Designing a minibinder for a Bacteroides ribosomal-protein-alanine acetyltransferase

The target is ribosomal-protein-alanine acetyltransferase from Bacteroides.

Target sequence: MLHIEKVEKSSEFILESVSKLISQLTSGDVYFTKSDFDNIISSECSNLYLLYNDDIIVGMFTLAHYITPTGKKYWLEDVVISEDMRGQSLGKRMVEEAIRIVSKDGKSKLMLTSKPSRIVANKLYQSVGFQKKETNVYKMDFDK

Starting binder sequence: SISLRELAEALAKEPPDDFSADFAIEELEKSEDGALREVGRRFREAYAEESSPEAIAEKMAEIFEEYEASQ

Structure prediction before any mutation:
Amino acid sequence: MLHIEKVEKSSEFILESVSKLISQLTSGDVYFTKSDFDNIISSECSNLYLLYNDDIIVGMFTLAHYITPTGKKYWLEDVVISEDMRGQSLGKRMVEEAIRIVSKDGKSKLMLTSKPSRIVANKLYQSVGFQKKETNVYKMDFDK
Amino acid sequence: SISLRELAEALAKEPPDDFSADFAIEELEKSEDGALREVGRRFREAYAEESSPEAIAEKMAEIFEEYEASQ
């Protein structure tokens, strides 16, 4: 049975399963530690959701939020589905669940970023109601 | 917004993205264009039956090339 749950407690099973999904997303360049996991669990602003197929974790996404003088903002991050779960339309289902969760929290905005080259994924996002925003994303990396 | 033909082309050019490939295949299978519905059906078959992402990508590219040649 497929269902989506918010992570409320640390567990070794969840840490291992999430680490496997992250390696699929980043090609193994990011290490997810117990300390990182504990930081997420203790955060009121970063909520990890897991897709379960019975007792097996087969997908995840993060909803992060914050409030500034211009309002409350949500971000959908790190959406990934296990490569073992082909053919079940789970990508759209997970994005729709994220939208449902945010819509219940009152007035806000839900945002995400996606590379222009991800044509199929970008079509999916627009099909569920996201609008392309004409803006730039700038980053600066700090090592240490 | 891109057309369903463009969606098929995009899916054929990339390794399958398990996040969104099913969505694209479903959209093709709902097309009012019979040739594109057939592309969607063949994509679904390749996605379900081939043994590796590389084999899936090769088969989808072949299917799309055959579709283009028939247009």

Nothing here was measured in an experiment: the structures and the effects on binding are all computational predictions.

1. The binder mutations Arg44Glu + Tyr47Leu ranked worse than the starting design, which remained the reference. Both positions lie in the third helix, where Tyr47 had rested against target Arg86 and Gly87, and Arg44 had only grazed Gly87. The variant could not be placed reliably on the target. Losing the broad aromatic ring may have mattered, but its effect cannot be separated from the charge reversal.

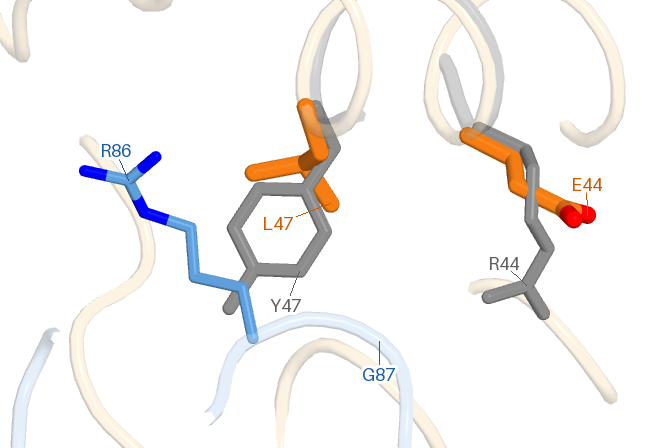
Arg44Glu + Tyr47Leu overlaid on the earlier pose near target Arg86 and Gly87, with old side chains in gray, new ones in orange and target residues in blue. Dashes in these pictures mark polar contacts in a single prediction; some don't hold up in repeat predictions, and the text doesn't count them.

2. With Phe23Tyr + Ala24Gly in the second helix, computed binding went up, and this design became the reference. Tyr23 lay against target Lys123, Leu124 and Ser127 just as phenylalanine had, while Gly24, like alanine, only brushed target Val120. Nearby, binder Ser20 gained a hydrogen bond to the backbone of target Ala121, though binder Ile2 traded its hydrogen bond to target Lys123 for simple packing. A ring with a hydroxyl plausibly suits this partly polar surface, but neither mutation was tested alone.

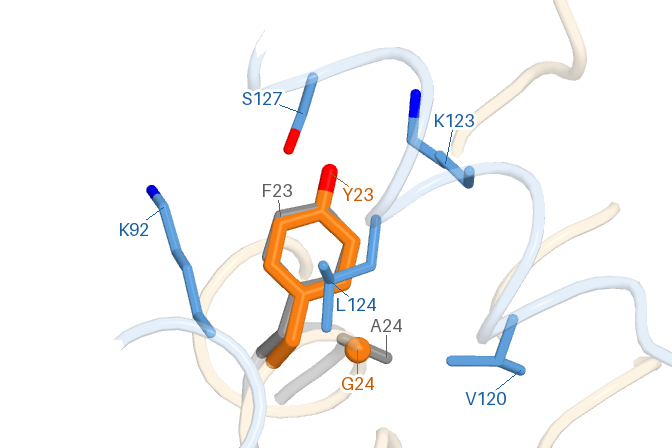
Phe23Tyr + Ala24Gly beside target Val120, Lys123, Leu124 and Ser127.

3. Asp17Glu + Tyr23Gly made the modelled interaction much weaker and left no trustworthy pose. Asp17, in the loop after the first helix, had made only glancing contact with target Arg86. Tyr23 seems the greater loss, since glycine has no side chain to cover target Lys123, Leu124 and Ser127, and it also tends to loosen a helix.

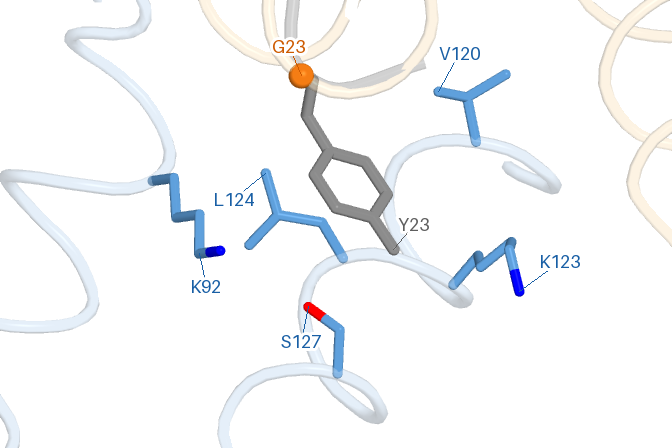
Tyr23Gly overlaid on the earlier pose, with target Lys123, Leu124 and Ser127.

4. Predicted affinity was far lower for Leu7Ala. From the first helix, leucine had reached target Val120 and Lys123, whereas alanine hardly met target Ile119 and Val120. Binder Glu14 also lost its hydrogen bonds to the backbone of those last two residues. As a lone mutation, this suggests that a sizeable hydrophobic side chain is needed to seat the helix.

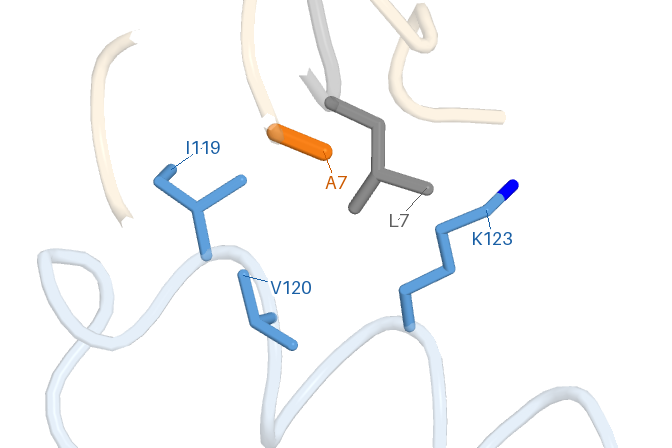
Leu7Ala next to target Ile119, Val120 and Lys123.

5. Asp17Gln + Ser20Tyr ranked far worse than the reference. At the start of the second helix, Ser20 had nestled against target Val120 and Ala121 and hydrogen-bonded to the Ala121 backbone. Tyrosine kept the packing without the bond, Gln17 found no lasting partner, and binder Glu14 again lost its hydrogen bonds to the target backbone. A large ring may be too much for a spot so close to the target's main chain.

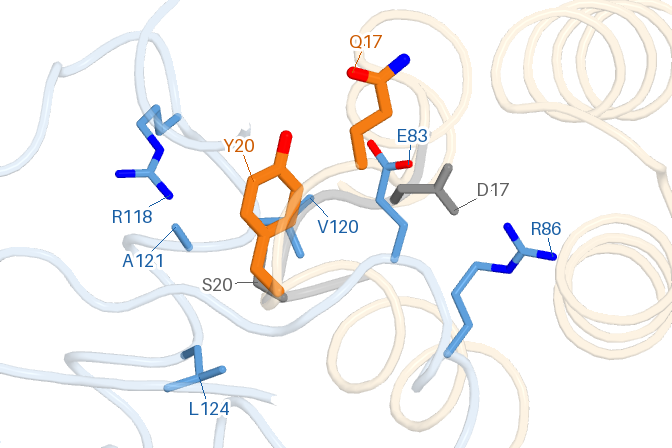
Asp17Gln + Ser20Tyr with target Glu83, Arg86, Arg118, Val120 and Ala121.

6. Computed binding fell steeply with Asp17Glu + Asp22Tyr, and the predicted pose was unreliable. Asp22, in the second helix, had hydrogen-bonded to the backbone of target Gly87, Gln88 and Ser89. A short carboxylate is well suited to accepting bonds from a run of backbone NH groups, an arrangement tyrosine cannot copy. That is the likely cause, although Asp17Glu may have contributed.

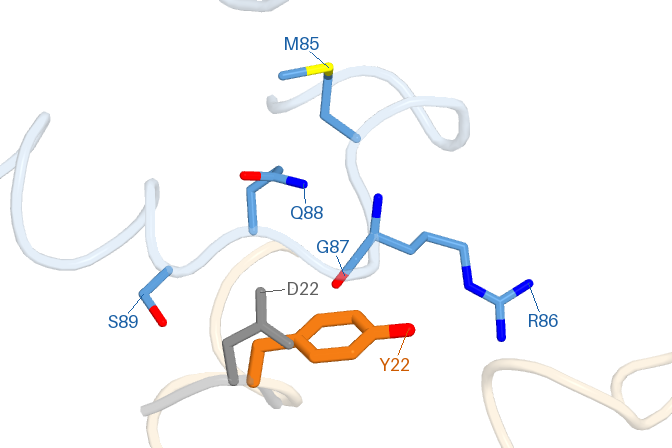
Asp22Tyr at the target loop containing Arg86, Gly87, Gln88 and Ser89.

7. The pair Ala10Glu + Glu26Met was computed to be strongly unfavorable. Ala10, in the first helix, had sat against target Ile119, and Glu26, in the second, had hydrogen-bonded to target Ser89. No dependable pose emerged for the variant. One mutation put a charge beside a hydrophobic residue and the other removed a good hydrogen-bond acceptor, so either could be responsible.

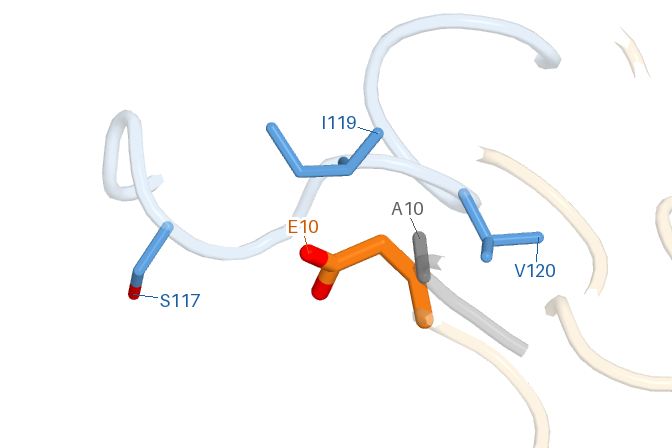
Ala10Glu near target Ser117, Ile119 and Val120.

8. Leu7Lys sent predicted affinity sharply down. The binder adopted a different pose, in which Lys7 had no consistent contact with the target. Leucine's old site, against target Val120 and Lys123, offers a greasy surface and a positive charge, neither likely to welcome lysine. Taken with the alanine result, this suggests that length alone cannot replace leucine's hydrophobic bulk.

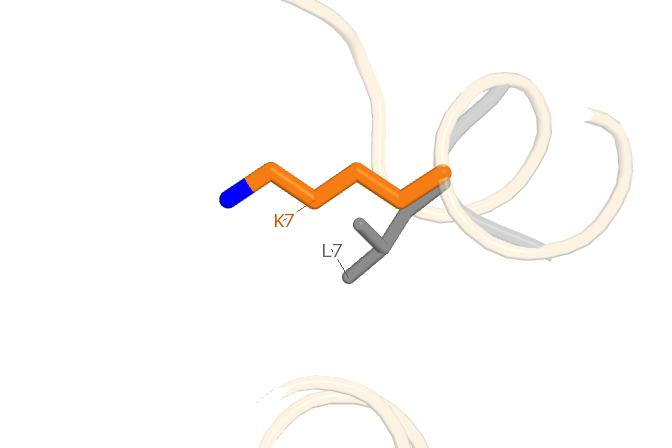
Leu7Lys with the old binder overlaid on the new pose and no target residue near enough to draw.

9. The modelled interaction got stronger with Glu58Ala, which was carried forward in the new reference. Neither residue at this fourth-helix position made steady contact with the target. Elsewhere, binder Glu14 lost its hydrogen bond to the backbone of target Val120, and binder Phe19 lost touch with target Ala121, so the contacts do not explain the gain. Alanine may simply favor the binder's helix.

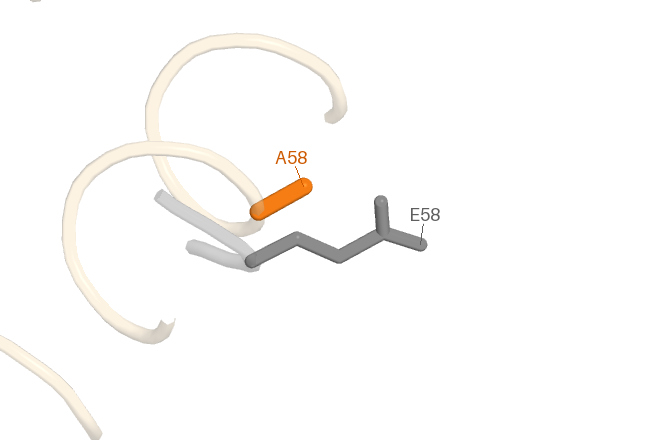
Glu58Ala, with no target residue close enough to be shown.

10. Glu14Asp + Phe19Leu, both in the loop after the first helix, ranked far worse. Glu14 had lain along target Arg118 and Val120 and hydrogen-bonded to the Ile119 backbone, while the shorter aspartate merely skimmed target Ser117. Phe19 had occupied a hydrophobic pocket formed by target Val79, Ile81, Gly91, Val95 and Tyr125. Leucine stayed there and met target Leu124, but no longer reached Ile81 or Val95. Both shortened side chains may have fitted less snugly.

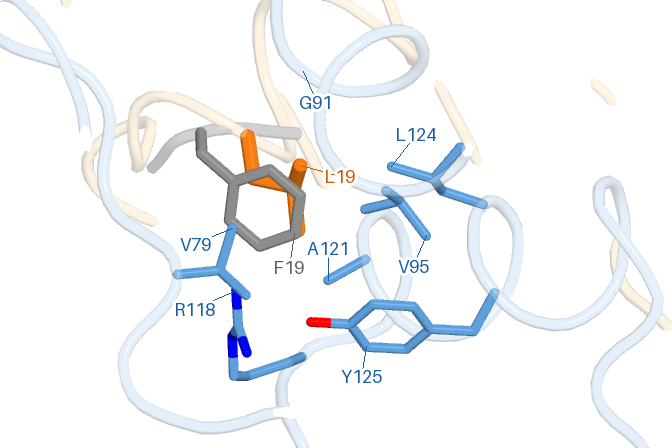
Phe19Leu among target Val79, Gly91, Val95, Leu124 and Tyr125.

11. On its own, Phe19Ile was computed to be highly unfavorable. Of the target residues that had surrounded the ring, isoleucine touched only Val79. Binder Glu14 also came away from target Arg118, and binder Tyr23 from target Lys92. Hydrophobicity alone appears insufficient here, since a short side chain that branches near the backbone lacks phenylalanine's reach.

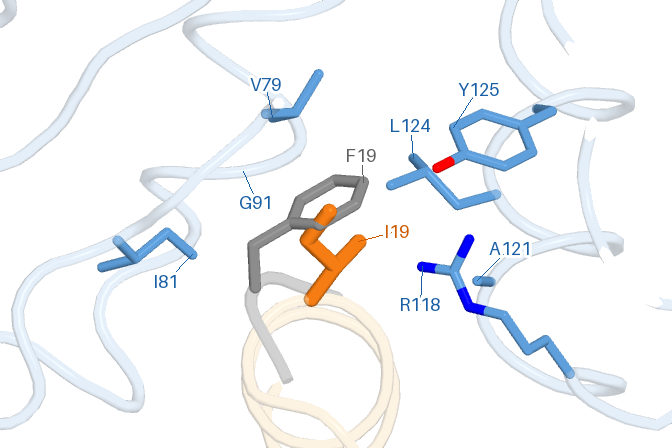
Phe19Ile with target Val79, Ile81, Gly91, Leu124 and Tyr125.

12. Predicted affinity was higher with Glu14Met + Tyr47Arg, and this design took over as the reference. Met14 kept the contact with target Val120, a natural partner for a nonpolar chain, while giving up those with target Arg118 and Ile119. Arg47 lay against target Arg86 as tyrosine had. Arginines can stack despite their like charges, and a new salt bridge from binder Asp17 to Arg86 may have eased the repulsion. Binder Phe19 regained target Ala121 but lost Ile81 and Val95. Which mutation brought the gain is unresolved.

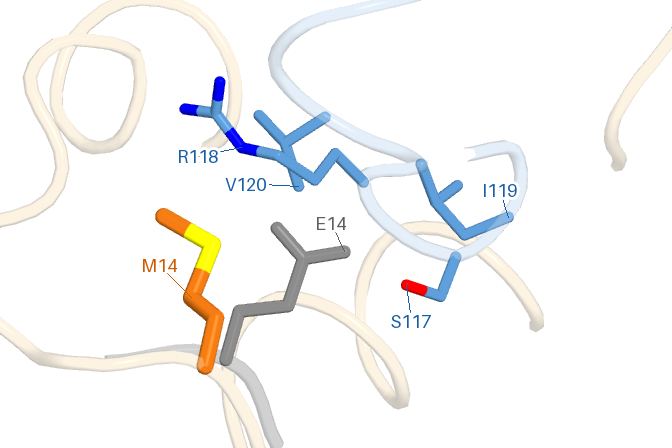
Glu14Met beside target Ser117, Arg118, Ile119 and Val120.

13. Leu11Phe + Arg47Asp weakened the modelled interaction greatly, and the binder's position became uncertain. Leu11, in the first helix, had leaned on target Val120, where a larger, rigid ring might not fit. Aspartate at 47 would seem a good charge match for target Arg86, but it may be too short to lie along that side chain. Any benefit from the charge did not rescue the pair.

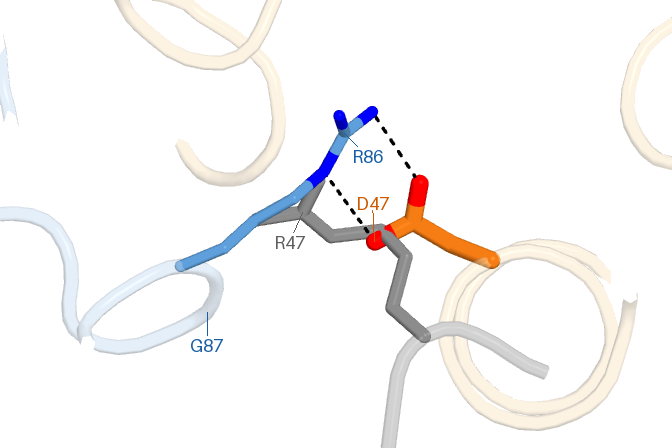
Arg47Asp near target Arg86 and Gly87.

14. Computed binding dropped a long way with Ser20Asp. Like serine, aspartate touched target Val120 and Ala121 and hydrogen-bonded to the Ala121 backbone, so the contacts offer no explanation. One possibility is the cost of stripping water from a charged group in this tight, largely nonpolar spot.

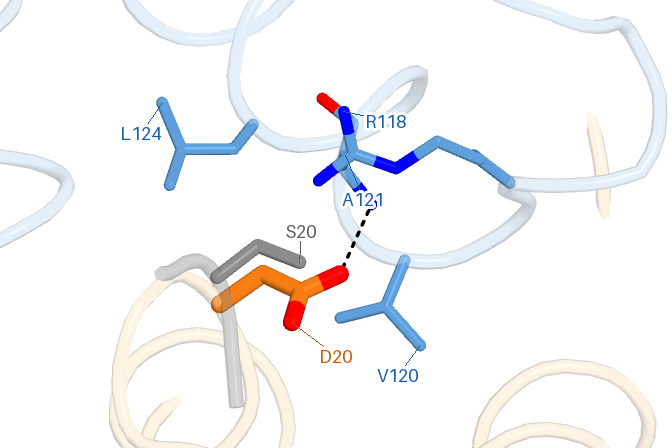
Ser20Asp with target Arg118, Val120, Ala121 and Leu124.

15. The loop mutations Asp18Phe + Phe19Met ranked much worse. Asp18 had formed a salt bridge with target Arg118, whereas Phe18 rested against target Glu83. Met19 kept most of the pocket contacts but missed target Leu124, and binder Asp17 lost its salt bridge to target Arg86. The lost charge pairs and the swap of a flat ring for a flexible chain could both have counted.

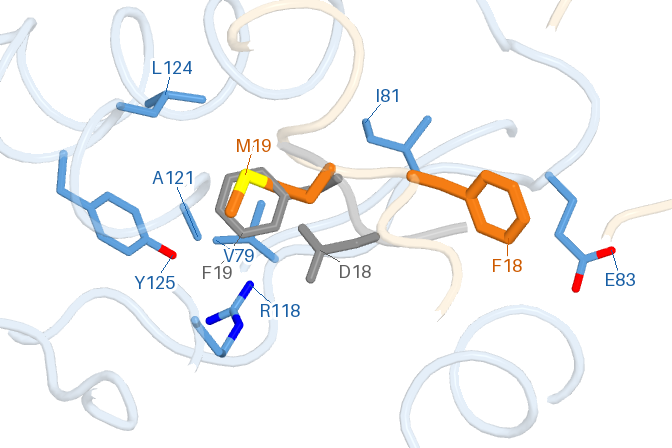
Asp18Phe + Phe19Met among target Val79, Glu83, Arg118, Leu124 and Tyr125.

16. Ile2Val + Asp18Glu looked conservative, yet predicted affinity was much lower. Near the binder's N-terminus, Val2 kept isoleucine's contact with target Ile119. The loop acids, however, exchanged partners: Glu18 paired with target Arg86 and lay against target Glu83, while binder Asp17 switched to target Arg118. Binder Met14 also left target Val120. Side-chain length may therefore matter at 18 as well as charge, though Val2 cannot be ruled out.

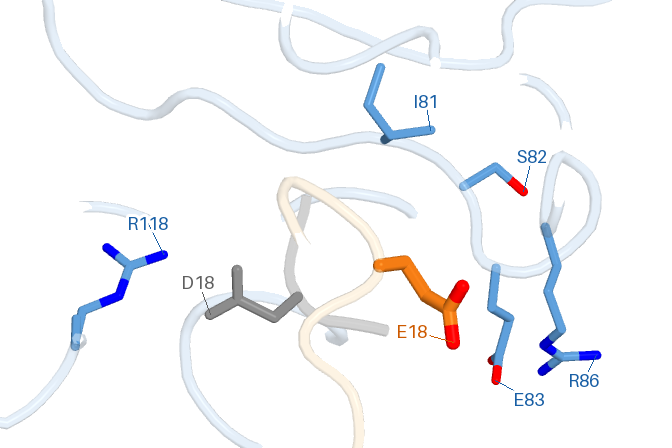
Asp18Glu near target Ile81, Glu83, Arg86 and Arg118.

17. The modelled interaction was far weaker with Asp18Ala alone. Alanine settled against target Ile81 and Glu83, making a backbone hydrogen bond to the latter, but the salt bridge to target Arg118 was gone. So were the links from binder Asp17 to target Arg86 and from binder Ser20 to the target Ala121 backbone. This suggests that Asp18 helps hold its neighbors in position.

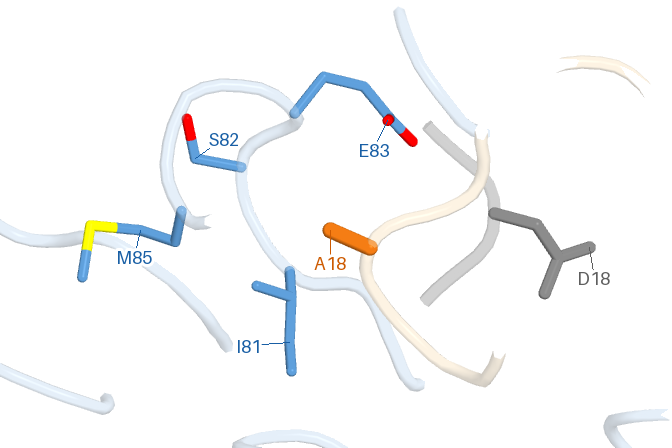
Asp18Ala with the old binder overlaid on the new pose, beside target Ile81, Ser82, Glu83 and Met85.

18. Leu7Ala + Glu26Tyr brought computed binding down heavily. Alanine again barely reached target Ile119 and Val120, and Tyr26 made no stable contact to replace glutamate's hydrogen bond with target Ser89. Because Leu7Ala had already been very costly alone in an earlier reference, this design says little about position 26.

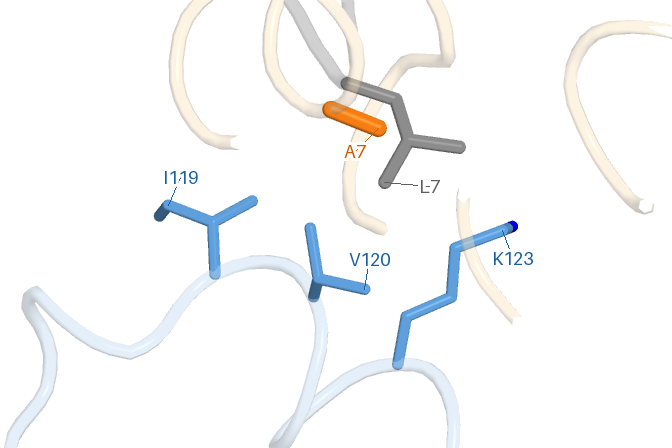
Leu7Ala facing target Ile119, Val120 and Lys123.

19. Asp18Ile + Phe19Asp was computed to be very unfavorable. Ile18 lay against target Ile81, Glu83 and Arg86, while Asp19 took over the salt bridge to target Arg118. That preserved a charge pair but abandoned the ring's contacts with target Val79, Gly91, Ala121, Leu124 and Tyr125. A relocated salt bridge apparently could not make up for an empty hydrophobic pocket.

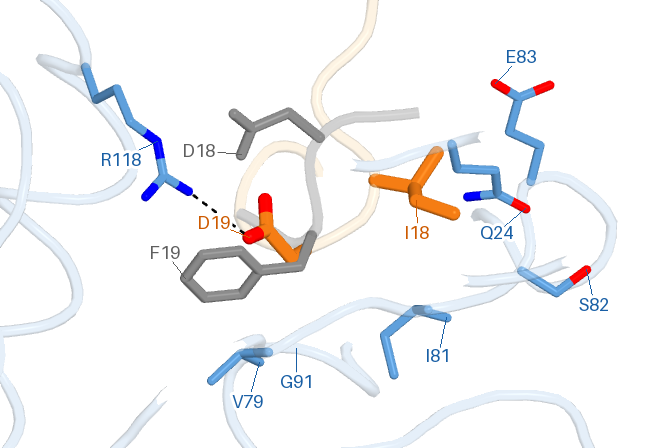
Asp18Ile + Phe19Asp with target Val79, Ile81, Glu83, Gly91 and Arg118.

The best design overall was design 12, which carried Glu14Met + Phe23Tyr + Ala24Gly + Tyr47Arg + Glu58Ala. It ranked far better than the start, and its interface was predicted with confidence.

Final binder sequence: SISLRELAEALAKMPPDDFSADYGIEELEKSEDGALREVGRRFREARAEESSPEAIAAKMAEIFEEYEASQ

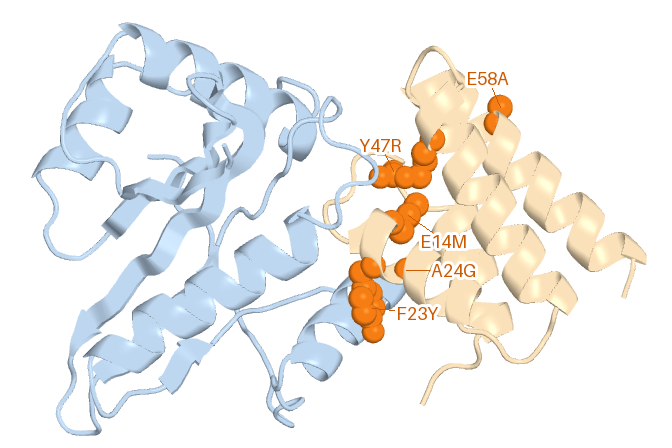
The whole final complex, with the target in pale blue, the binder in pale orange and the side chains that differ from the start as orange spheres.

For this target, the predictions favor a binder anchored by Phe19 in the pocket lined by target Val79, Gly91, Ala121, Leu124 and Tyr125. On either side of that ring, they favor a short acid at 18 to pair with target Arg118 and a small, neutral serine at 20 to bond with the target Ala121 backbone. Leucine at binder position 7 supplies hydrophobic bulk against target Val120 and Lys123. These positions have the firmest support, because single mutations at each greatly lowered predicted affinity.

Paired mutations give softer evidence for the rest. They favor binder Asp22 against the backbone of target Gly87 to Ser89, Glu26 beside target Ser89, and an aromatic ring at 23 over target Lys123, Leu124 and Ser127. Binder Ala10, Leu11 and Met14 provide nonpolar cover for target Ile119 and Val120, while arginine or tyrosine at 47 can lie along target Arg86. The changes to avoid are shrinking or charging binder position 7, putting charge or bulk at 20, replacing the ring at 19, and disturbing the aspartates at 18 and 22.